Designing a minibinder against an Actinomadura membrane protein

The target is a TIGR04222 domain-containing membrane protein from Actinomadura, possibly just one domain of it.

Target sequence: MSDEPGSDELGVYEIAYLCGGPTRVAQTALLALHGHRRIRILHGAHRVEAAEREPGDDVLQAVVLAEIPHGGRPLNQLVAAVAASPPMDGLAGTLQEAGLLSRPLLGSPRPTRRGRALRRRLRAEPGGELARFAALGTPGIAEARLREMFEAPEPRPERPPRGWAGRGRGDANPAPDRAGGGGLRFGGRPD

Starting binder sequence: PNIEYFLNFFYKKSKEPKIKKEIYKYLKYLRKRRLKEIKNSEEYEEIKKEFDETLEKVKKEIEK

Modelled complex:
Amino acid sequence: MSDEPGSDELGVYEIAYLCGGPTRVAQTALLALHGHRRIRILHGAHRVEAAEREPGDDVLQAVVLAEIPHGGRPLNQLVAAVAASPPMDGLAGTLQEAGLLSRPLLGSPRPTRRGRALRRRLRAEPGGELARFAALGTPGIAEARLREMFEAPEPRPERPPRGWAGRGRGDANPAPDRAGGGGLRFGGRPD
Amino acid sequence: PNIEYFLNFFYKKSKEPKIKKEIYKYLKYLRKRRLKEIKNSEEYEEIKKEFDETLEKVKKEIEK
């Protein structure tokens, strides 16, 4: 008797949000751009560069491209920036209207009982390429090198020893250095 | 320039009101984030002016 929204009515980003939250959505948009050769993923440097000047095919792809400065950006920093971007609110709202995510006053939305049931079904019977990743995450990536890139943590400076705390604050600002000049041209400072 | 990709998307896809509003929201978000990063910079006022002019153009396009 339960009337579930059909999984074939959810777009790939809604699947990604339901199954893995905003981080999964950001990664899904990156994979879409990679598959169309709109970005390059530099394995040795763990960085992403924009490959073409064409706009993306949707708002999420456009946001990804806007968040890549000239000279590229560390992969995990890029994912985090996109995951924090405003289109995530629209995705959450769509899923909330469908009864698949909660509407908390505080904190992030979480899947409802119906949402968890749909998520389980999507993971059990994933679609093709992007929908497979959206539902499964990195296990859904067939190419091992690409899968490893998304699973690997970004290299970070080693934390200072405990005895160093009296001098250093131990809260080094680990924001990656700018990837050369240019970037978000509004304001000129690359990120 | 990276914001140019986003503006090109806006102008190519501007027929859909929902997409136009999403773009406006993202530009406002970028303005807020950028101005916070440079609040003590000599460039603050120039950068703020560029964002405000761009936001006004986009807002007018949405209202057509």

All structures and binding effects described here are predicted by computation, and none is an experimental measurement.

1. The first mutant of the starting design, our initial baseline, carries N8A and E37Q. Binder N8, in helix 1, rests against target P55, while E37, in helix 2, only grazes target D191. The pair is predicted to be neutral, and the baseline stands. A8 still reaches P55, suggesting that this contact does not need an amide.

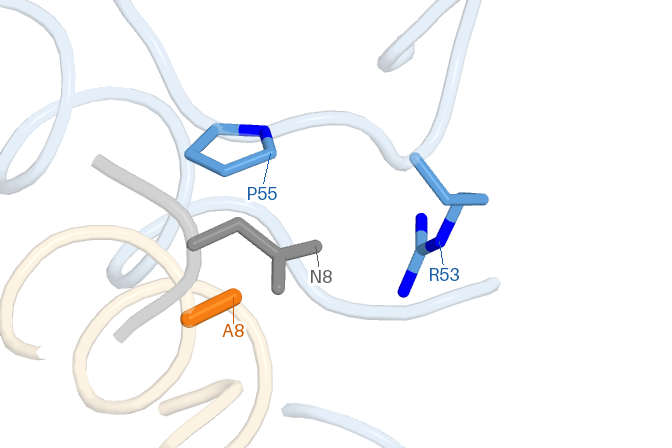
N8A beside target R53 and P55, with the old side chain in gray, the new one in orange and target residues in blue. These views use one predicted model apiece and draw its polar contacts as dashes; the text goes by what most predictions agree on, which may be fewer bonds.

2. P1M and E4D alter the binder's N-terminus, where neither original residue holds a steady contact. The mutant underperforms in silico and is dropped. The new residues also stay off the target. Binder Y5 gains target P55, but Y26 loses target A66 and Y29 loses target S85, so the effect may be indirect.

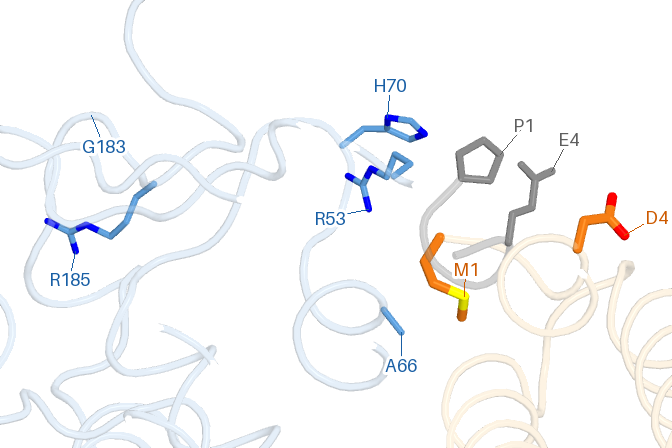
P1M and E4D, with target residues including R53, A66 and H70.

3. Next come F9N and Y26D. Binder F9, in helix 1, lies against target D58, V59 and A62. Binder Y26, in helix 2, covers target V63, A66 and P86 and hydrogen-bonds to E67. These substitutions are predicted to impair binding severely and are discarded. No reliable pose emerges. Small polar side chains probably cannot replace aromatic rings on this largely nonpolar surface, though the two effects cannot be separated.

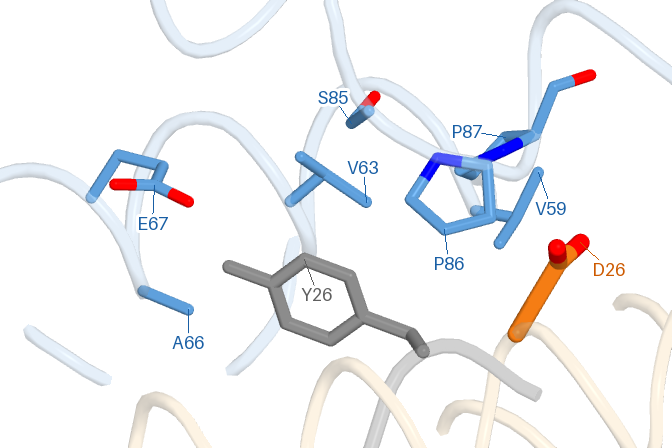
Y26D, with target residues including V63, A66, E67 and P86.

4. This mutant combines P1M, N2D and R34Y. Of the original binder residues, only N2 has a steady partner, target A66. The result is inferior by the score, so the baseline stays. D2 forms a salt bridge with target R53, M1 brushes A66 and Y34 makes no lasting contact. The binder shifts, with N8 and K12 leaving target P55 and Y26 leaving A66. These losses may outweigh the new charge pair.

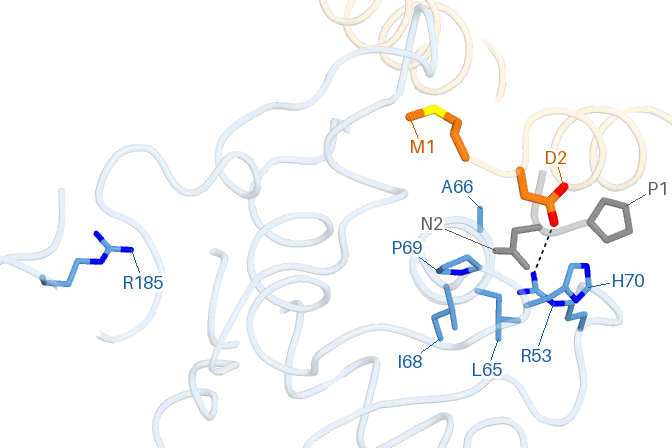
N2D and P1M, with target residues including R53, L65 and A66.

5. F9V and E22F exchange one aromatic position for another. Binder F9 spans target D58, V59 and A62, and E22, in helix 2, leans on V59. The combination is predicted to be strongly deleterious and is not kept. V9 reaches only target P55, while F22 holds V59 and adds P87. Valine is probably too short to fill the space the ring occupied, and the added packing from helix 2 does not compensate.

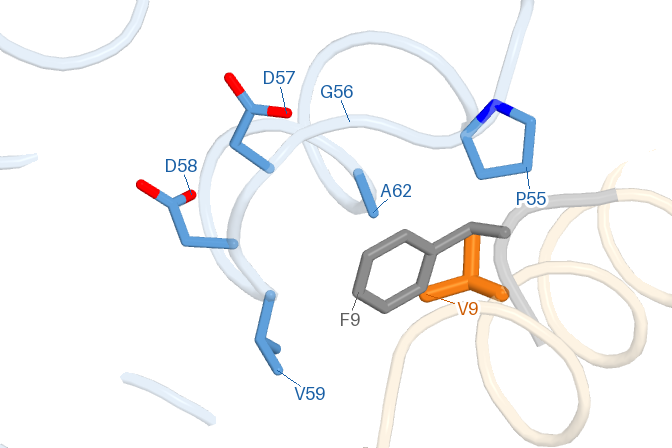
F9V, with target P55, the G56 to V59 stretch and A62.

6. N2L, E37S and F51Y each fall in a different binder helix. N2 contacts target A66, E37 skims target D191, and F51 has no stable partner. The score is about level, and the baseline is retained. L2 keeps A66, while S37 and Y51 stay clear of the target. The pose moves, trading some contacts for another, but position 2 appears to tolerate a nonpolar side chain.

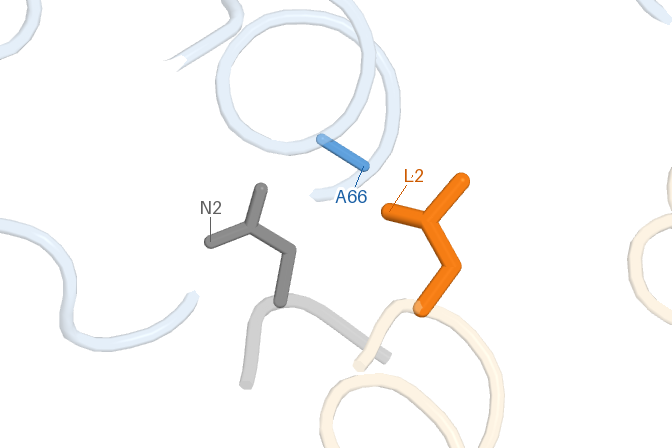
N2L beside target A66, with the old binder laid onto the new pose.

7. Y5F and F6M change neighbors in helix 1. Binder Y5 meets target A50, R53 and L65, and F6 meets target A62, V63 and A66. The mutant outperforms in silico and becomes the baseline. F5 keeps R53 and L65, gives up A50, and adds P55, A62 and A66. M6 retains A62 and V63. Losing the hydroxyl may let the ring settle against the nonpolar target helix, with flexible methionine making room, but neither substitution is tested alone.

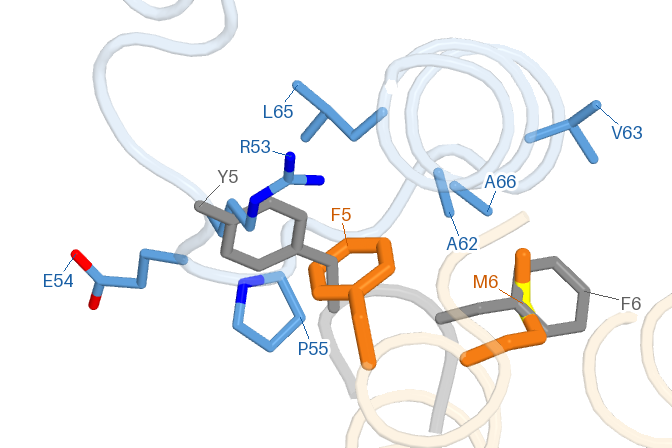
Y5F and F6M, with target residues including R53, P55, A62, V63, L65 and A66.

8. K13N and K25E remove two binder lysines. K13, in helix 1, lies against target D57, and K25, in helix 2, lightly touches target P86. The pair is predicted to impair binding and is set aside. N13 has no steady contact, and E25 remains marginal. Binder N2 loses a backbone hydrogen bond to target A66, and F5 loses target P55. Giving up positive charge near an acidic surface could contribute.

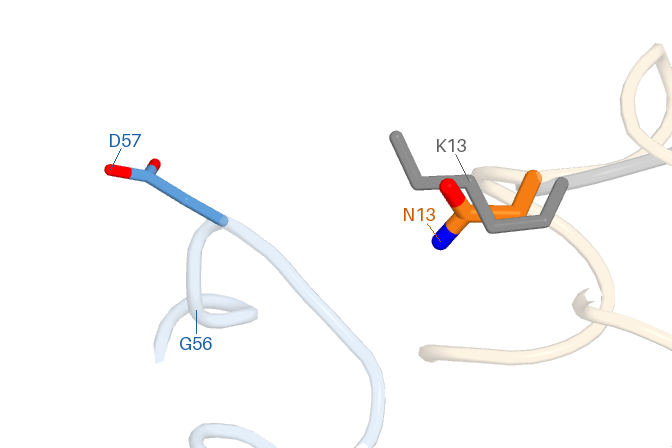
K13N, with target G56 and D57.

9. K25E now accompanies R33F. Binder K25 is at the edge of target P86, while R33, in helix 2, forms a salt bridge with target E67. This mutant is far inferior by the score, leaving the baseline unchanged. E25 sits more firmly on P86, but F33 finds no partner. The pose shifts, and binder F5 comes off target R53 and A62. The lost salt bridge is a likely cause, although K25E may share responsibility.

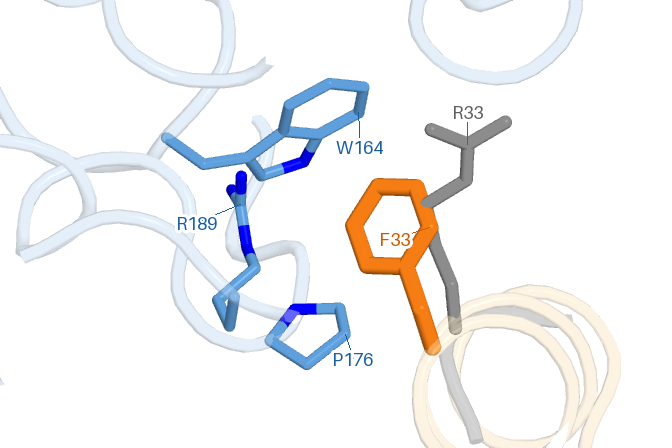
R33F, with target W164, P176 and R189 and the old binder laid onto the new pose.

10. P1S, N2V and K13N are made together. Binder P1 grazes target A66 and E67, N2 makes a backbone-to-backbone hydrogen bond with A66, and K13 contacts target D57. The set is predicted to be beneficial, and all three enter the baseline. S1 and N13 have no steady partners, and V2 only brushes A66. In the shifted pose, binder F9 regains target D58 while M6 loosens from A62. These contacts do not readily explain the gain. They come with a useful lesson, however: K13N also appears in mutant 8, so that loss need not be its doing.

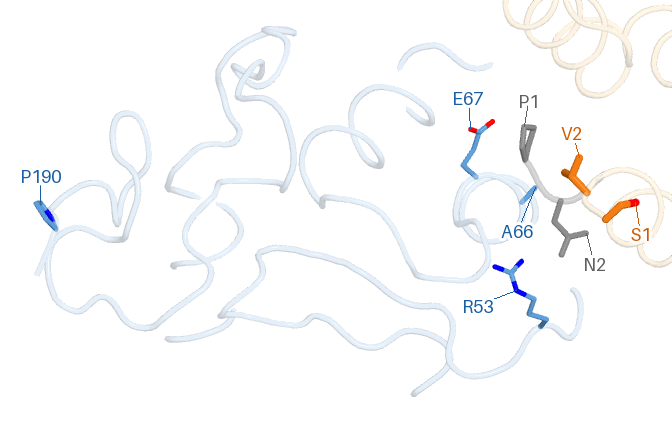
N2V and P1S, with target residues including R53, A66 and E67.

11. Here the substitutions are F5T, F9M and K25Y. Binder F5 now covers target R53, E54, P55, A62, L65 and A66, F9 covers P55, D58, V59 and A62, and K25 skims P86. The mutant underperforms badly in silico and is rejected. T5 keeps only L65 and A66, M9 loses V59, and Y25 makes no stable contact. Removing both rings probably leaves too little surface packed against the target.

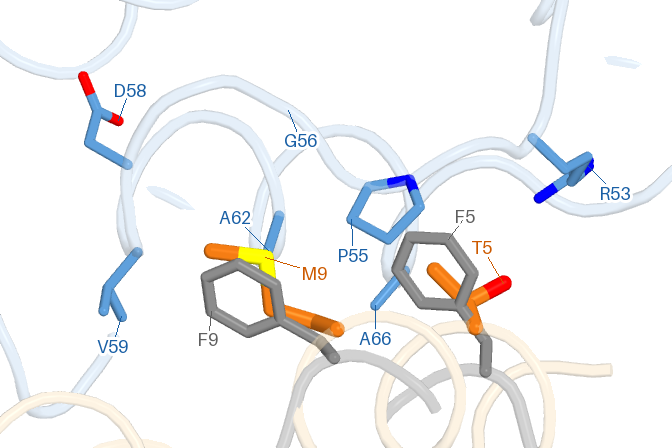
F9M and F5T, with target residues including R53, P55, V59, A62 and A66.

12. F9L is paired with E22Q. Binder F9 sits among target P55, D58, V59 and A62, and E22 rests on V59. A large loss of binding is predicted, and the baseline holds. Q22 preserves its contact, whereas L9 retains only P55. That points toward position 9, where hydrophobicity alone seems insufficient without the reach and flat face of a ring.

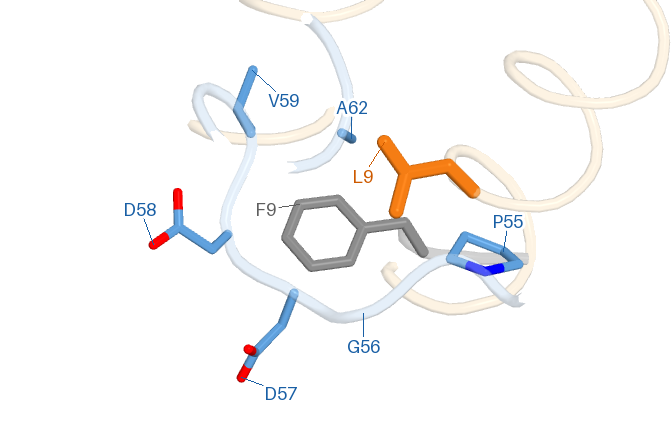
F9L, with target P55, the G56 to V59 stretch and A62.

13. V2N restores the original asparagine, and K12E reverses a charge in helix 1. Binder V2 and K12 make only glancing contact with target A66 and P55, respectively. The mutant is inferior by the score and is not carried forward. N2 hydrogen-bonds to the backbone of A66, binder M6 recovers target A62, and E12 remains barely in touch with P55. The contacts do not account for the decline, though E12 might be repelled by target D57 and D58.

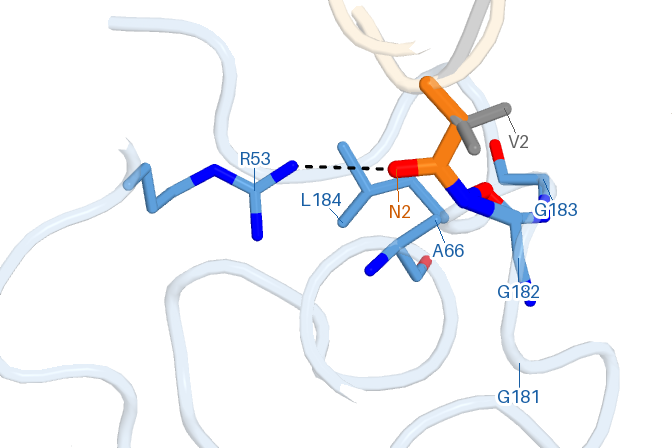
V2N, with target residues including R53 and A66 and the old binder laid onto the new pose.

14. This mutant carries V2I, M6F and R33K. Binder V2 grazes target A66, M6 grazes A62 and A66, and R33 pairs with E67. Together they are predicted to be highly deleterious, so none is kept. I2 and F6 both settle onto A66, while binder F5 loses it. K33 maintains the salt bridge but lies near the positive target R73. Crowding around A66 and charge repulsion are both plausible causes.

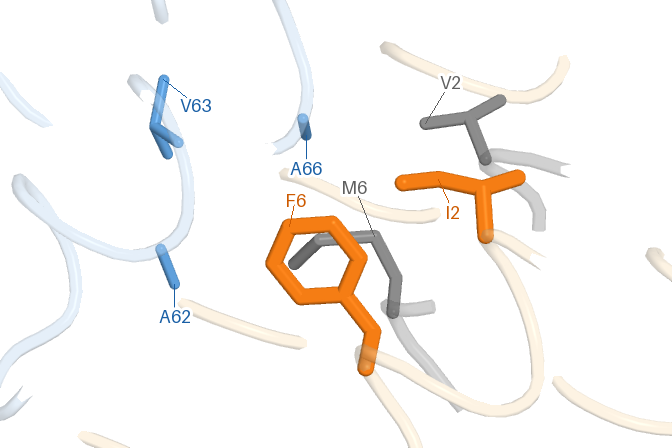
M6F and V2I, with target A62, V63 and A66.

15. F5A and R33N shorten two binder side chains. F5 stretches from target R53, E54 and P55 to A62, L65 and A66, and R33 bridges to E67. In silico the mutant underperforms by a wide margin, and the baseline remains. A5 only skims R53 and P55, N33 has no steady partner, and the pose moves. Each helix probably loses an anchor, though their shares of the loss are unknown.

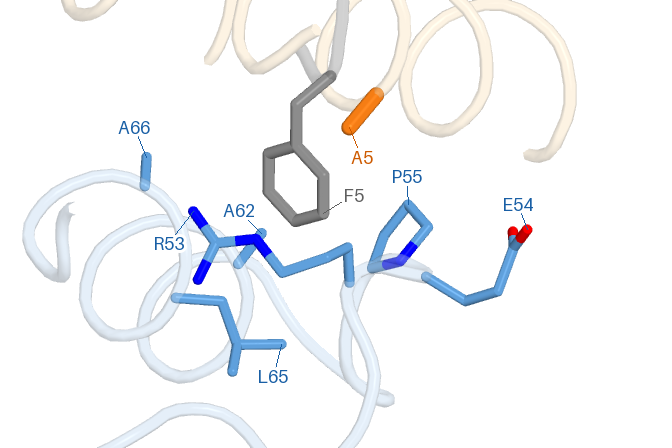
F5A, with target R53, E54, P55, A62, L65 and A66.

16. E22P and L30I both lie in binder helix 2. E22 contacts target V59, and L30 just reaches target E67. The pair is predicted to impair binding drastically and is discarded. The model cannot place this binder with confidence. Proline lacks the backbone NH that a helix needs, so it may distort the segment carrying Y26 and R33, although an effect of L30I cannot be excluded.

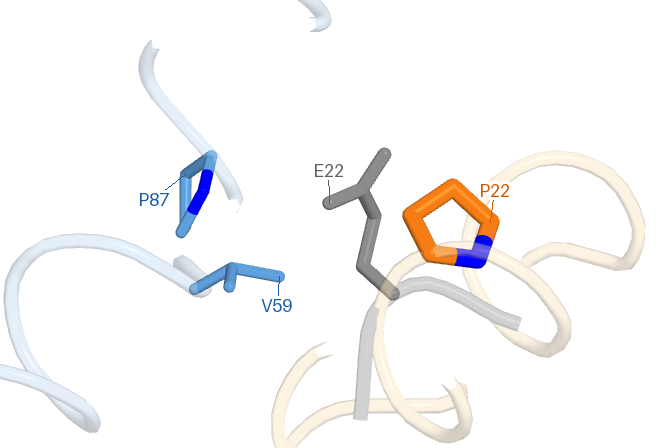
E22P, with target V59 and P87.

17. K12H and E16N affect binder helix 1 and the loop after it. K12 lightly touches target P55, and E16 has no regular contact. The mutant is superior by the score and becomes the baseline. H12 lies against target P55 and G56, while N16 stays free. Binder F9 adds G56 and N13 hydrogen-bonds to its backbone, although F5 loses P55. The histidine ring may fit this target loop better than lysine, and removing E16's charge near an acidic patch may also help.

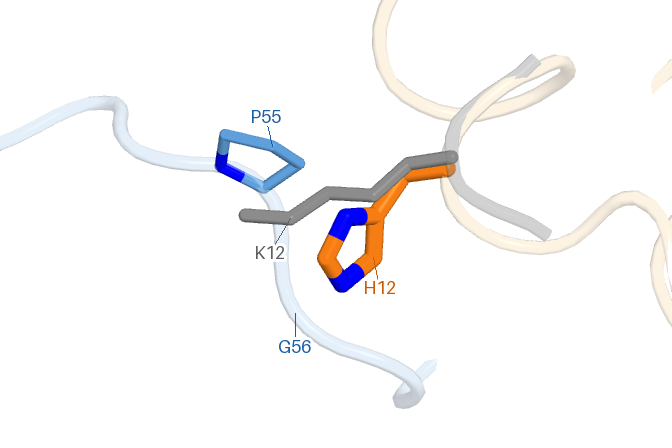
K12H, with target P55 and G56.

This last baseline is the best design overall. It carries P1S, N2V, Y5F, F6M, K12H, K13N and E16N, is far superior to the start by the score, and has a confidently predicted interface.

Final binder sequence: SVIEFMLNFFYHNSKNPKIKKEIYKYLKYLRKRRLKEIKNSEEYEEIKKEFDETLEKVKKEIEK

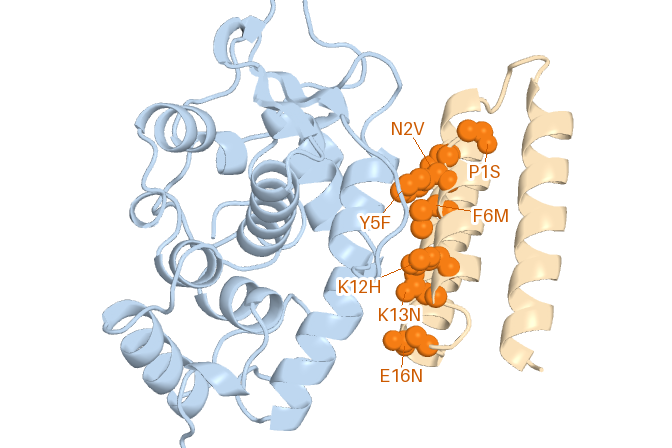
The final complex, with the target in pale blue, the binder in pale orange and side chains that differ from the start as orange spheres.

The predictions favor a binder that lays aromatic rings on the target helix running from V59 to E67 and on the loop before it. In binder helix 1, F5 covers target R53, A62, L65 and A66, and F9 covers P55 through V59 along with A62. The best design flanks these rings with V2 on A66, a flexible M6, and H12 and N13 along the target loop from P55 to D57.

From binder helix 2, the favored arrangement places I19 and E22 on target V59, and Y29 on S85 and P86. Y26 supplies both a ring for V63, A66 and P86 and a hydrogen bond to E67, which also pairs with R33. Of these helix 2 residues, I19 and Y29 are never varied, so their roles rest on the modelled structure alone.

The predictions disfavor nonaromatic residues at binder positions 5, 9 and 26, any tested replacement of R33, and proline within helix 2. More tentatively, they disfavor acidic residues at 12 and 25 and added bulk at 2 and 6 together. Since every mutant combines substitutions, these preferences are inferences, best supported where the pattern repeats, as at F9 and R33.